Q: The target is the GTP pyrophosphokinase rsh from Rickettsieae: MLINKISRNRIDLNKIKKAIYFTKKYHGGQRRETGEFYYSHPLEVAYMISDYLFRTDIIVTSILHDCIEDTLLTKEMIIQEFGHKIANQVEDLTRVKNDKKISSAEIVKILYQQKKKELLLIKLFDRLHNIQTVGAKIPEKG

The starting design is a 78-residue minibinder: GERELRRALRGEFEALLEILKFIMKLILSPKDRRAAEERLAAFRGADPEWSERLVELIMDLAKVWIEGTVRAMRAEAQ

Where do they meet?

A: The binder's helix 1 lies along a mostly helical surface of the target, from V108 and Y112 past L124 and I131 to a loop at I138. Its helix 3 reaches target Y52 and L128. All structures and outcomes here are computed predictions, with no measurement behind them.

Q: What does the binder mutation L5->Y do in helix 1?

A: Predicted affinity falls. Leucine rests against target K137 and I138, whereas the tyrosine variant cannot be placed reliably. The ring may be too bulky here.

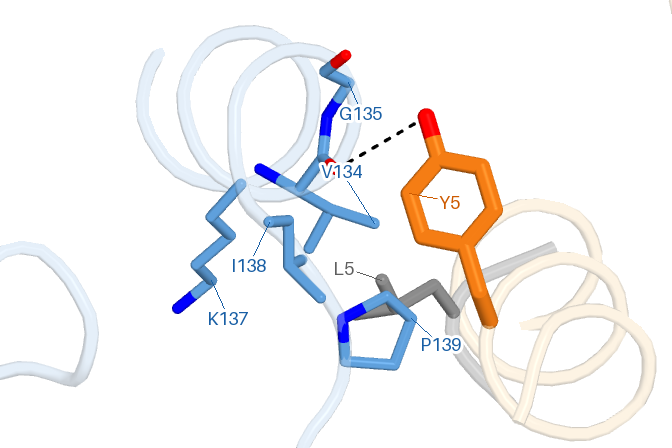
L5->Y, with the old side chain gray, the new one orange and target residues, including K137 and I138, blue. Here and below, any dashes link polar atoms that lie close in one sampled model; the text follows the consensus of the predictions, so the two can differ.

Q: And L26->N, farther along that helix?

A: It brings a large predicted gain and becomes the current lead. Leucine touches target Y112, K115 and K117; asparagine keeps to Y112 and adds a backbone hydrogen bond with it. Binder E18 and I19 also reach target A105, while some contacts with target R127 and N130 disappear. The benefit may come from the helix settling differently.

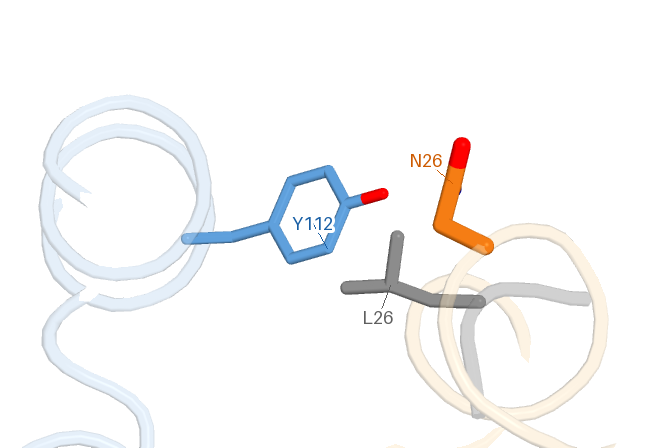
L26->N beside target Y112, with the old binder overlaid on the new pose.

Q: What about F22->R, also in helix 1?

A: Predicted binding is much weaker. Phenylalanine lies against target V108, K109 and Y112, and with arginine there is no dependable pose. Losing a hydrophobic ring and putting positive charge near that lysine could both hurt.

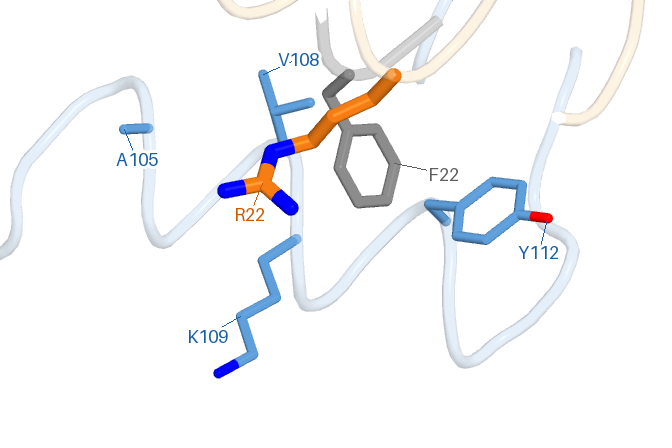
F22->R with target V108, K109 and Y112.

Q: How does I58->Y in helix 3 fare?

A: This variant is a far poorer predicted binder. Isoleucine meets target I131, but tyrosine only grazes target L128. A new salt bridge from binder E18 to target K109 apparently cannot offset the lost hydrophobic fit.

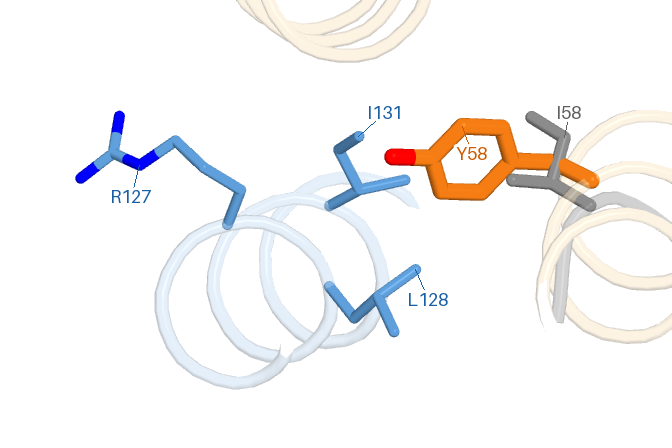
I58->Y near target L128 and I131.

Q: Back in helix 1, what comes of I27->A?

A: A large predicted loss. Isoleucine spans target Y112, K117 and L120, while alanine reaches only Y112. Its methyl group probably leaves this patch underfilled.

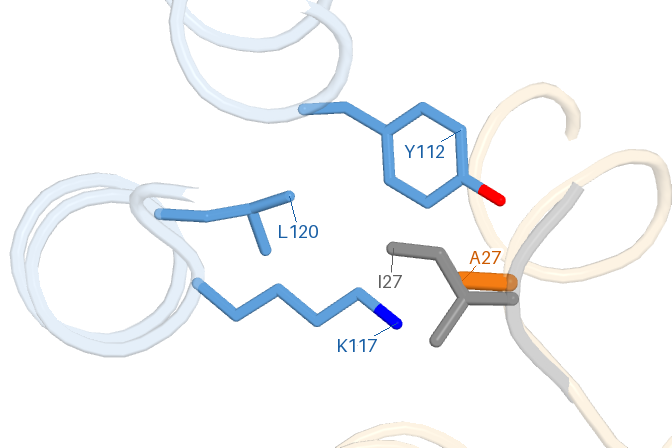
I27->A with target Y112, K117 and L120.

Q: And I27->W?

A: Predicted affinity falls sharply. Tryptophan touches the same target residues as isoleucine, so those contacts alone do not explain it. Elsewhere, some contacts form and binder V55 loses target I131. Taken with alanine, this suggests that the site needs a particular size and shape.

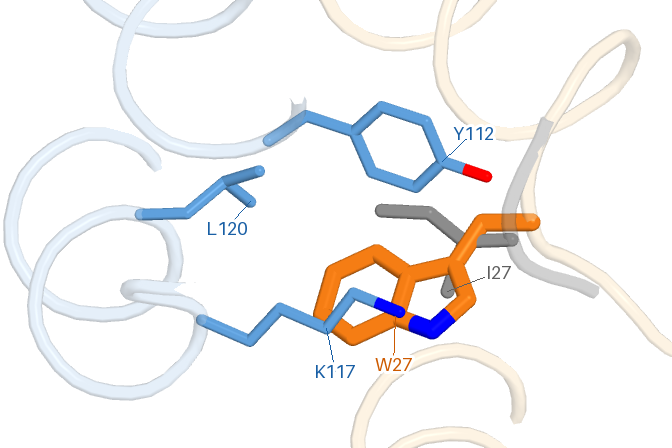
I27->W with target Y112, K117 and L120.

Q: What happens with E52->H in helix 3?

A: Predicted binding is stronger, and this mutation joins N26 in the current lead. Glutamate sits near the negative charge of target E140. Histidine contacts target A136 and E140 and hydrogen-bonds to the backbone of G135 and I138. Relief of charge repulsion is a likely reason.

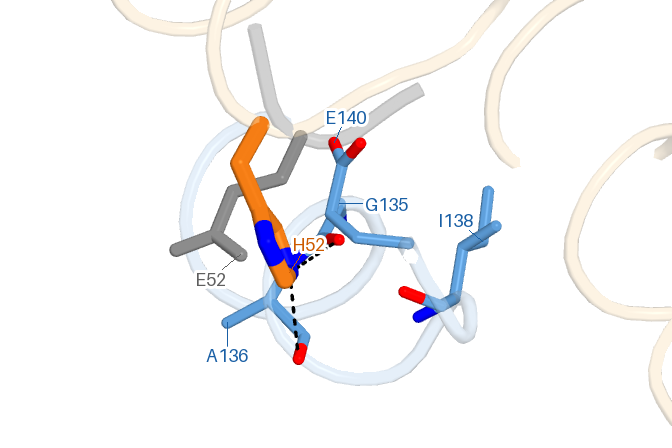
E52->H among target G135, A136, I138 and E140.

Q: What does L5->V do in helix 1?

A: Predicted affinity holds steady, so leucine stays. Valine keeps the contact with target K137 and adds I138. Unlike tyrosine, a smaller side chain seems easy to accommodate.

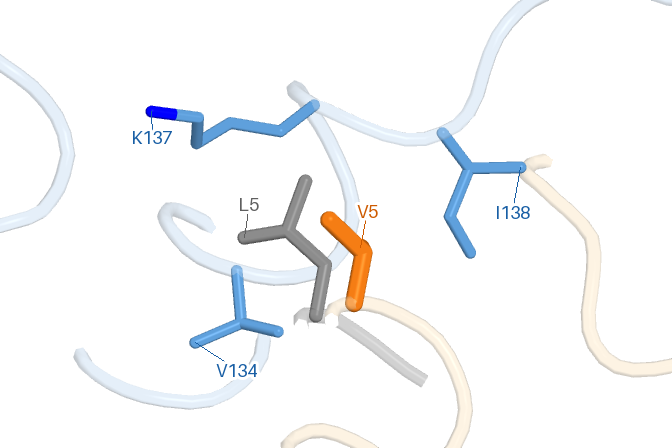
L5->V near target K137 and I138.

Q: And next door, R6->K?

A: Predicted binding is about the same, and arginine remains. Either residue leans on target I138, and both are long and positively charged, which may make them interchangeable here.

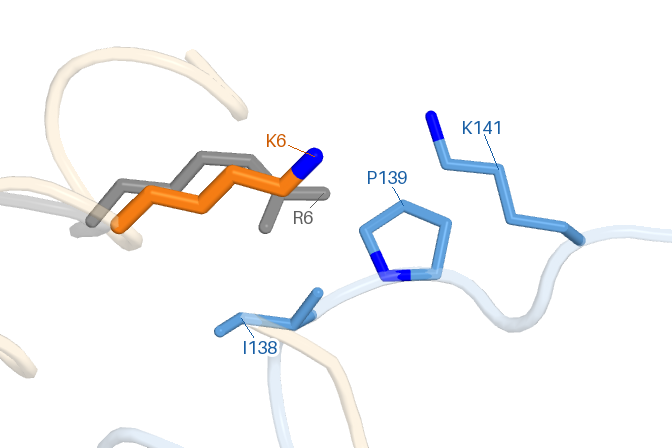
R6->K beside target I138, P139 and K141.

Q: How about I19->M, midway along helix 1?

A: It is a poorer predicted binder. Isoleucine sits against target S104, A105 and V108. Methionine gives up A105 and extends to K123, L124 and R127. Wider reach need not mean better fit, and a flexible chain may cost more to hold in place than a branched one.

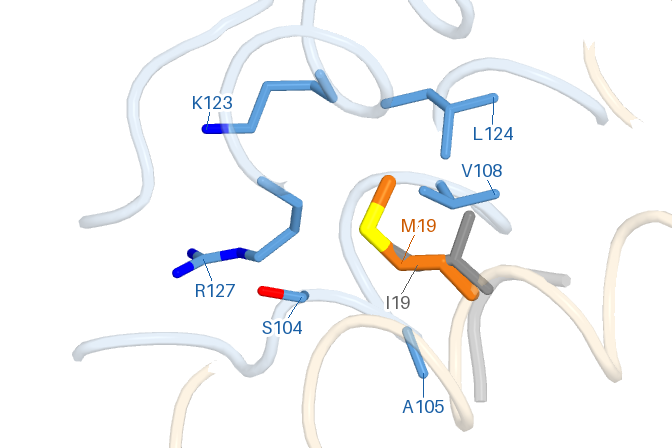
I19->M with target S104, A105, V108, K123, L124 and R127.

Q: What follows from F22->V?

A: Predicted affinity falls a long way. Valine retains target V108 and K109 but loses Y112, and binder I19 loses target A105. Since arginine also does badly, the aromatic ring probably supplies both reach and hydrophobic surface.

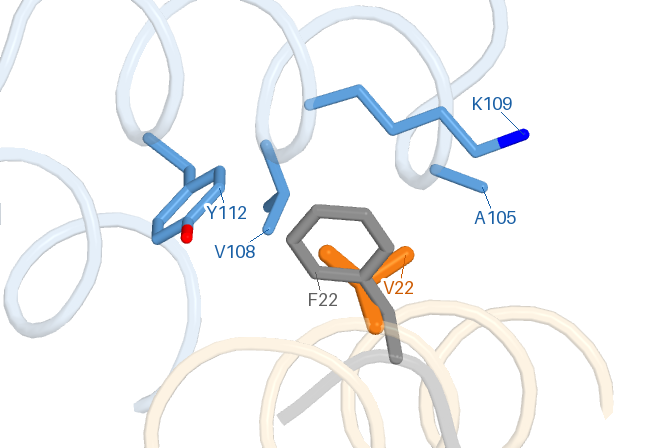
F22->V with target A105, V108, K109 and Y112.

Q: And W65->V in helix 3?

A: Predicted affinity rises, so the current lead now carries V65 too. Neither residue has a consistent contact with the target. Elsewhere, binder L20 and I66 gain target L124 and binder E18 forms a salt bridge with target K109, though binder L9 loses target I138. The effect looks indirect: removing bulk may let the helices seat better.

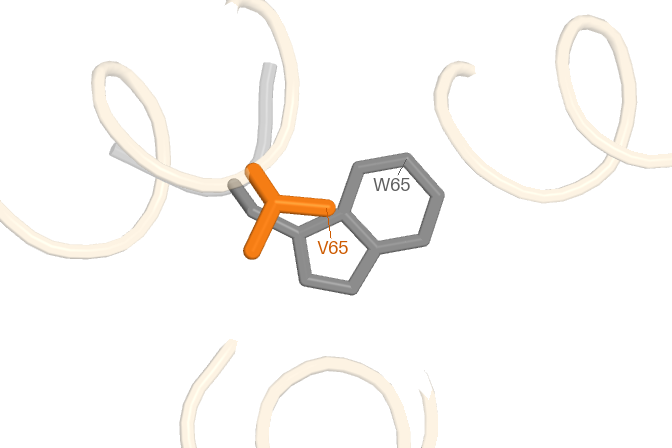
W65->V, with no target residue near enough to show.

Q: What about A62->I on the same helix?

A: That gives a predicted loss. Alanine and isoleucine both touch target L128, but the surroundings shift. Despite some new contacts, binder L16, L20 and I27 lose target L128, L124 and K117, respectively. The larger side chain may crowd its neighbours.

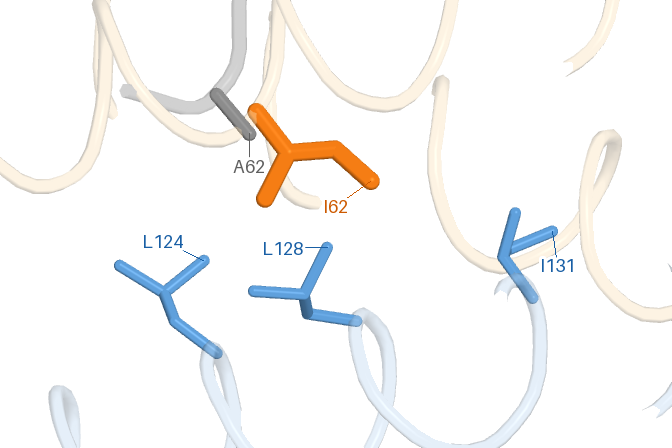
A62->I near target L124, L128 and I131.

Q: How does A8->M in helix 1 compare?

A: There is no clear change in predicted affinity, and alanine is kept. It only brushes target V134, while methionine lies against V134 and target E33. That extra contact appears to add little.

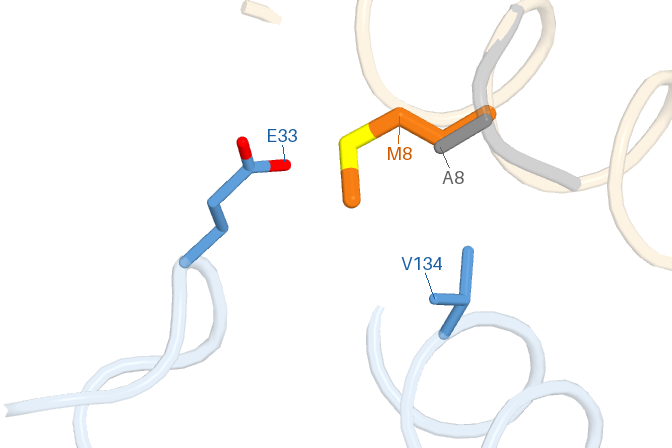
A8->M with target E33 and V134.

Q: What is the effect of H52->K in helix 3?

A: Predicted binding stays level, so the current lead keeps histidine. Lysine trades hydrogen bonds with target G135, I138 and E140 for a salt bridge with E140. The tie suggests that removing glutamate's negative charge matters more than which polar interaction replaces it.

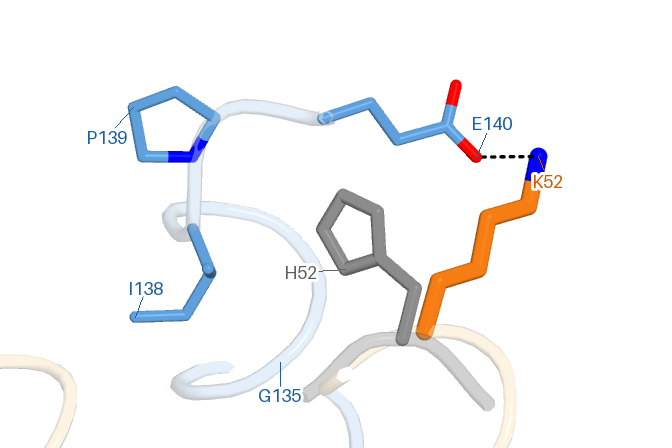
H52->K beside target G135, I138 and E140.

Q: And L5->A in helix 1?

A: It is a comparable predicted binder and is not carried forward. Alanine loses leucine's contact with target K137 and only skims V134 and I138. This position seems to contribute little, although tyrosine suggests a limit on bulk.

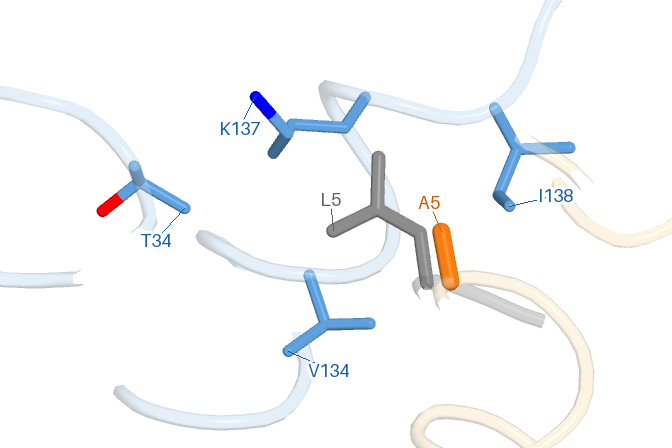
L5->A near target V134, K137 and I138.

Q: What does M73->I do in helix 3?

A: Predicted affinity is essentially unchanged, and methionine stays. Isoleucine keeps target K117, E118 and L121 but loses L53. Binder R74 gains a hydrogen bond to the backbone of target Y52, which may compensate.

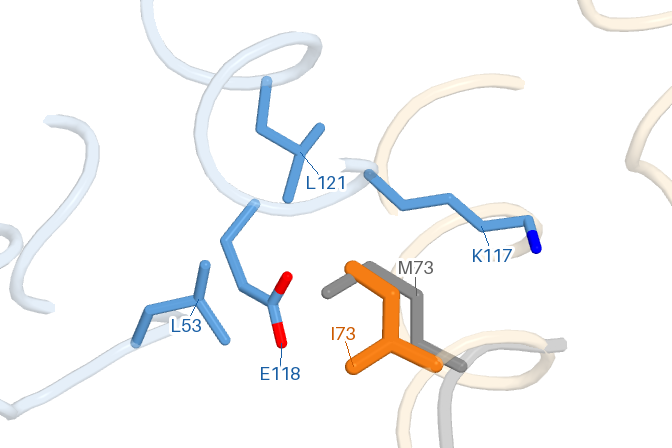
M73->I with target L53, K117, E118 and L121.

Q: Which design is best overall?

A: The variant combining L26->N, E52->H and W65->V, a far better predicted binder than the start: GERELRRALRGEFEALLEILKFIMKNILSPKDRRAAEERLAAFRGADPEWSHRLVELIMDLAKVVIEGTVRAMRAEAQ

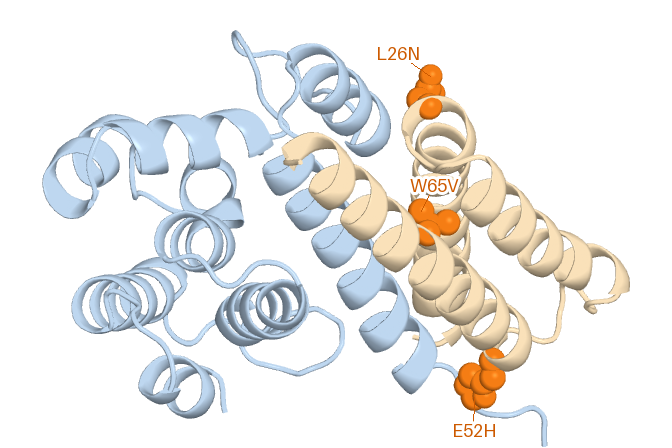
The final complex, with the target pale blue, the binder pale orange and side chains that differ from the start as orange spheres.

Q: So what does this target want from a binder?

A: The predictions favor well-fitted hydrophobic side chains along helices 1 and 3. These include an aromatic F22 against target V108, K109 and Y112, and branched isoleucines at binder positions 19, 27 and 58, facing target V108, L120 and I131, respectively. They also favor asparagine at binder position 26 beside target Y112, histidine or lysine at 52 near target E140, and compact residues at 62 and 65.

Binder positions 5, 6, 8 and 73 tolerate some change without a predicted gain. The predictions argue against negative charge at 52, tyrosine at 5 or 58, methionine at 19, losing the ring at 22, and going much smaller or larger at 27.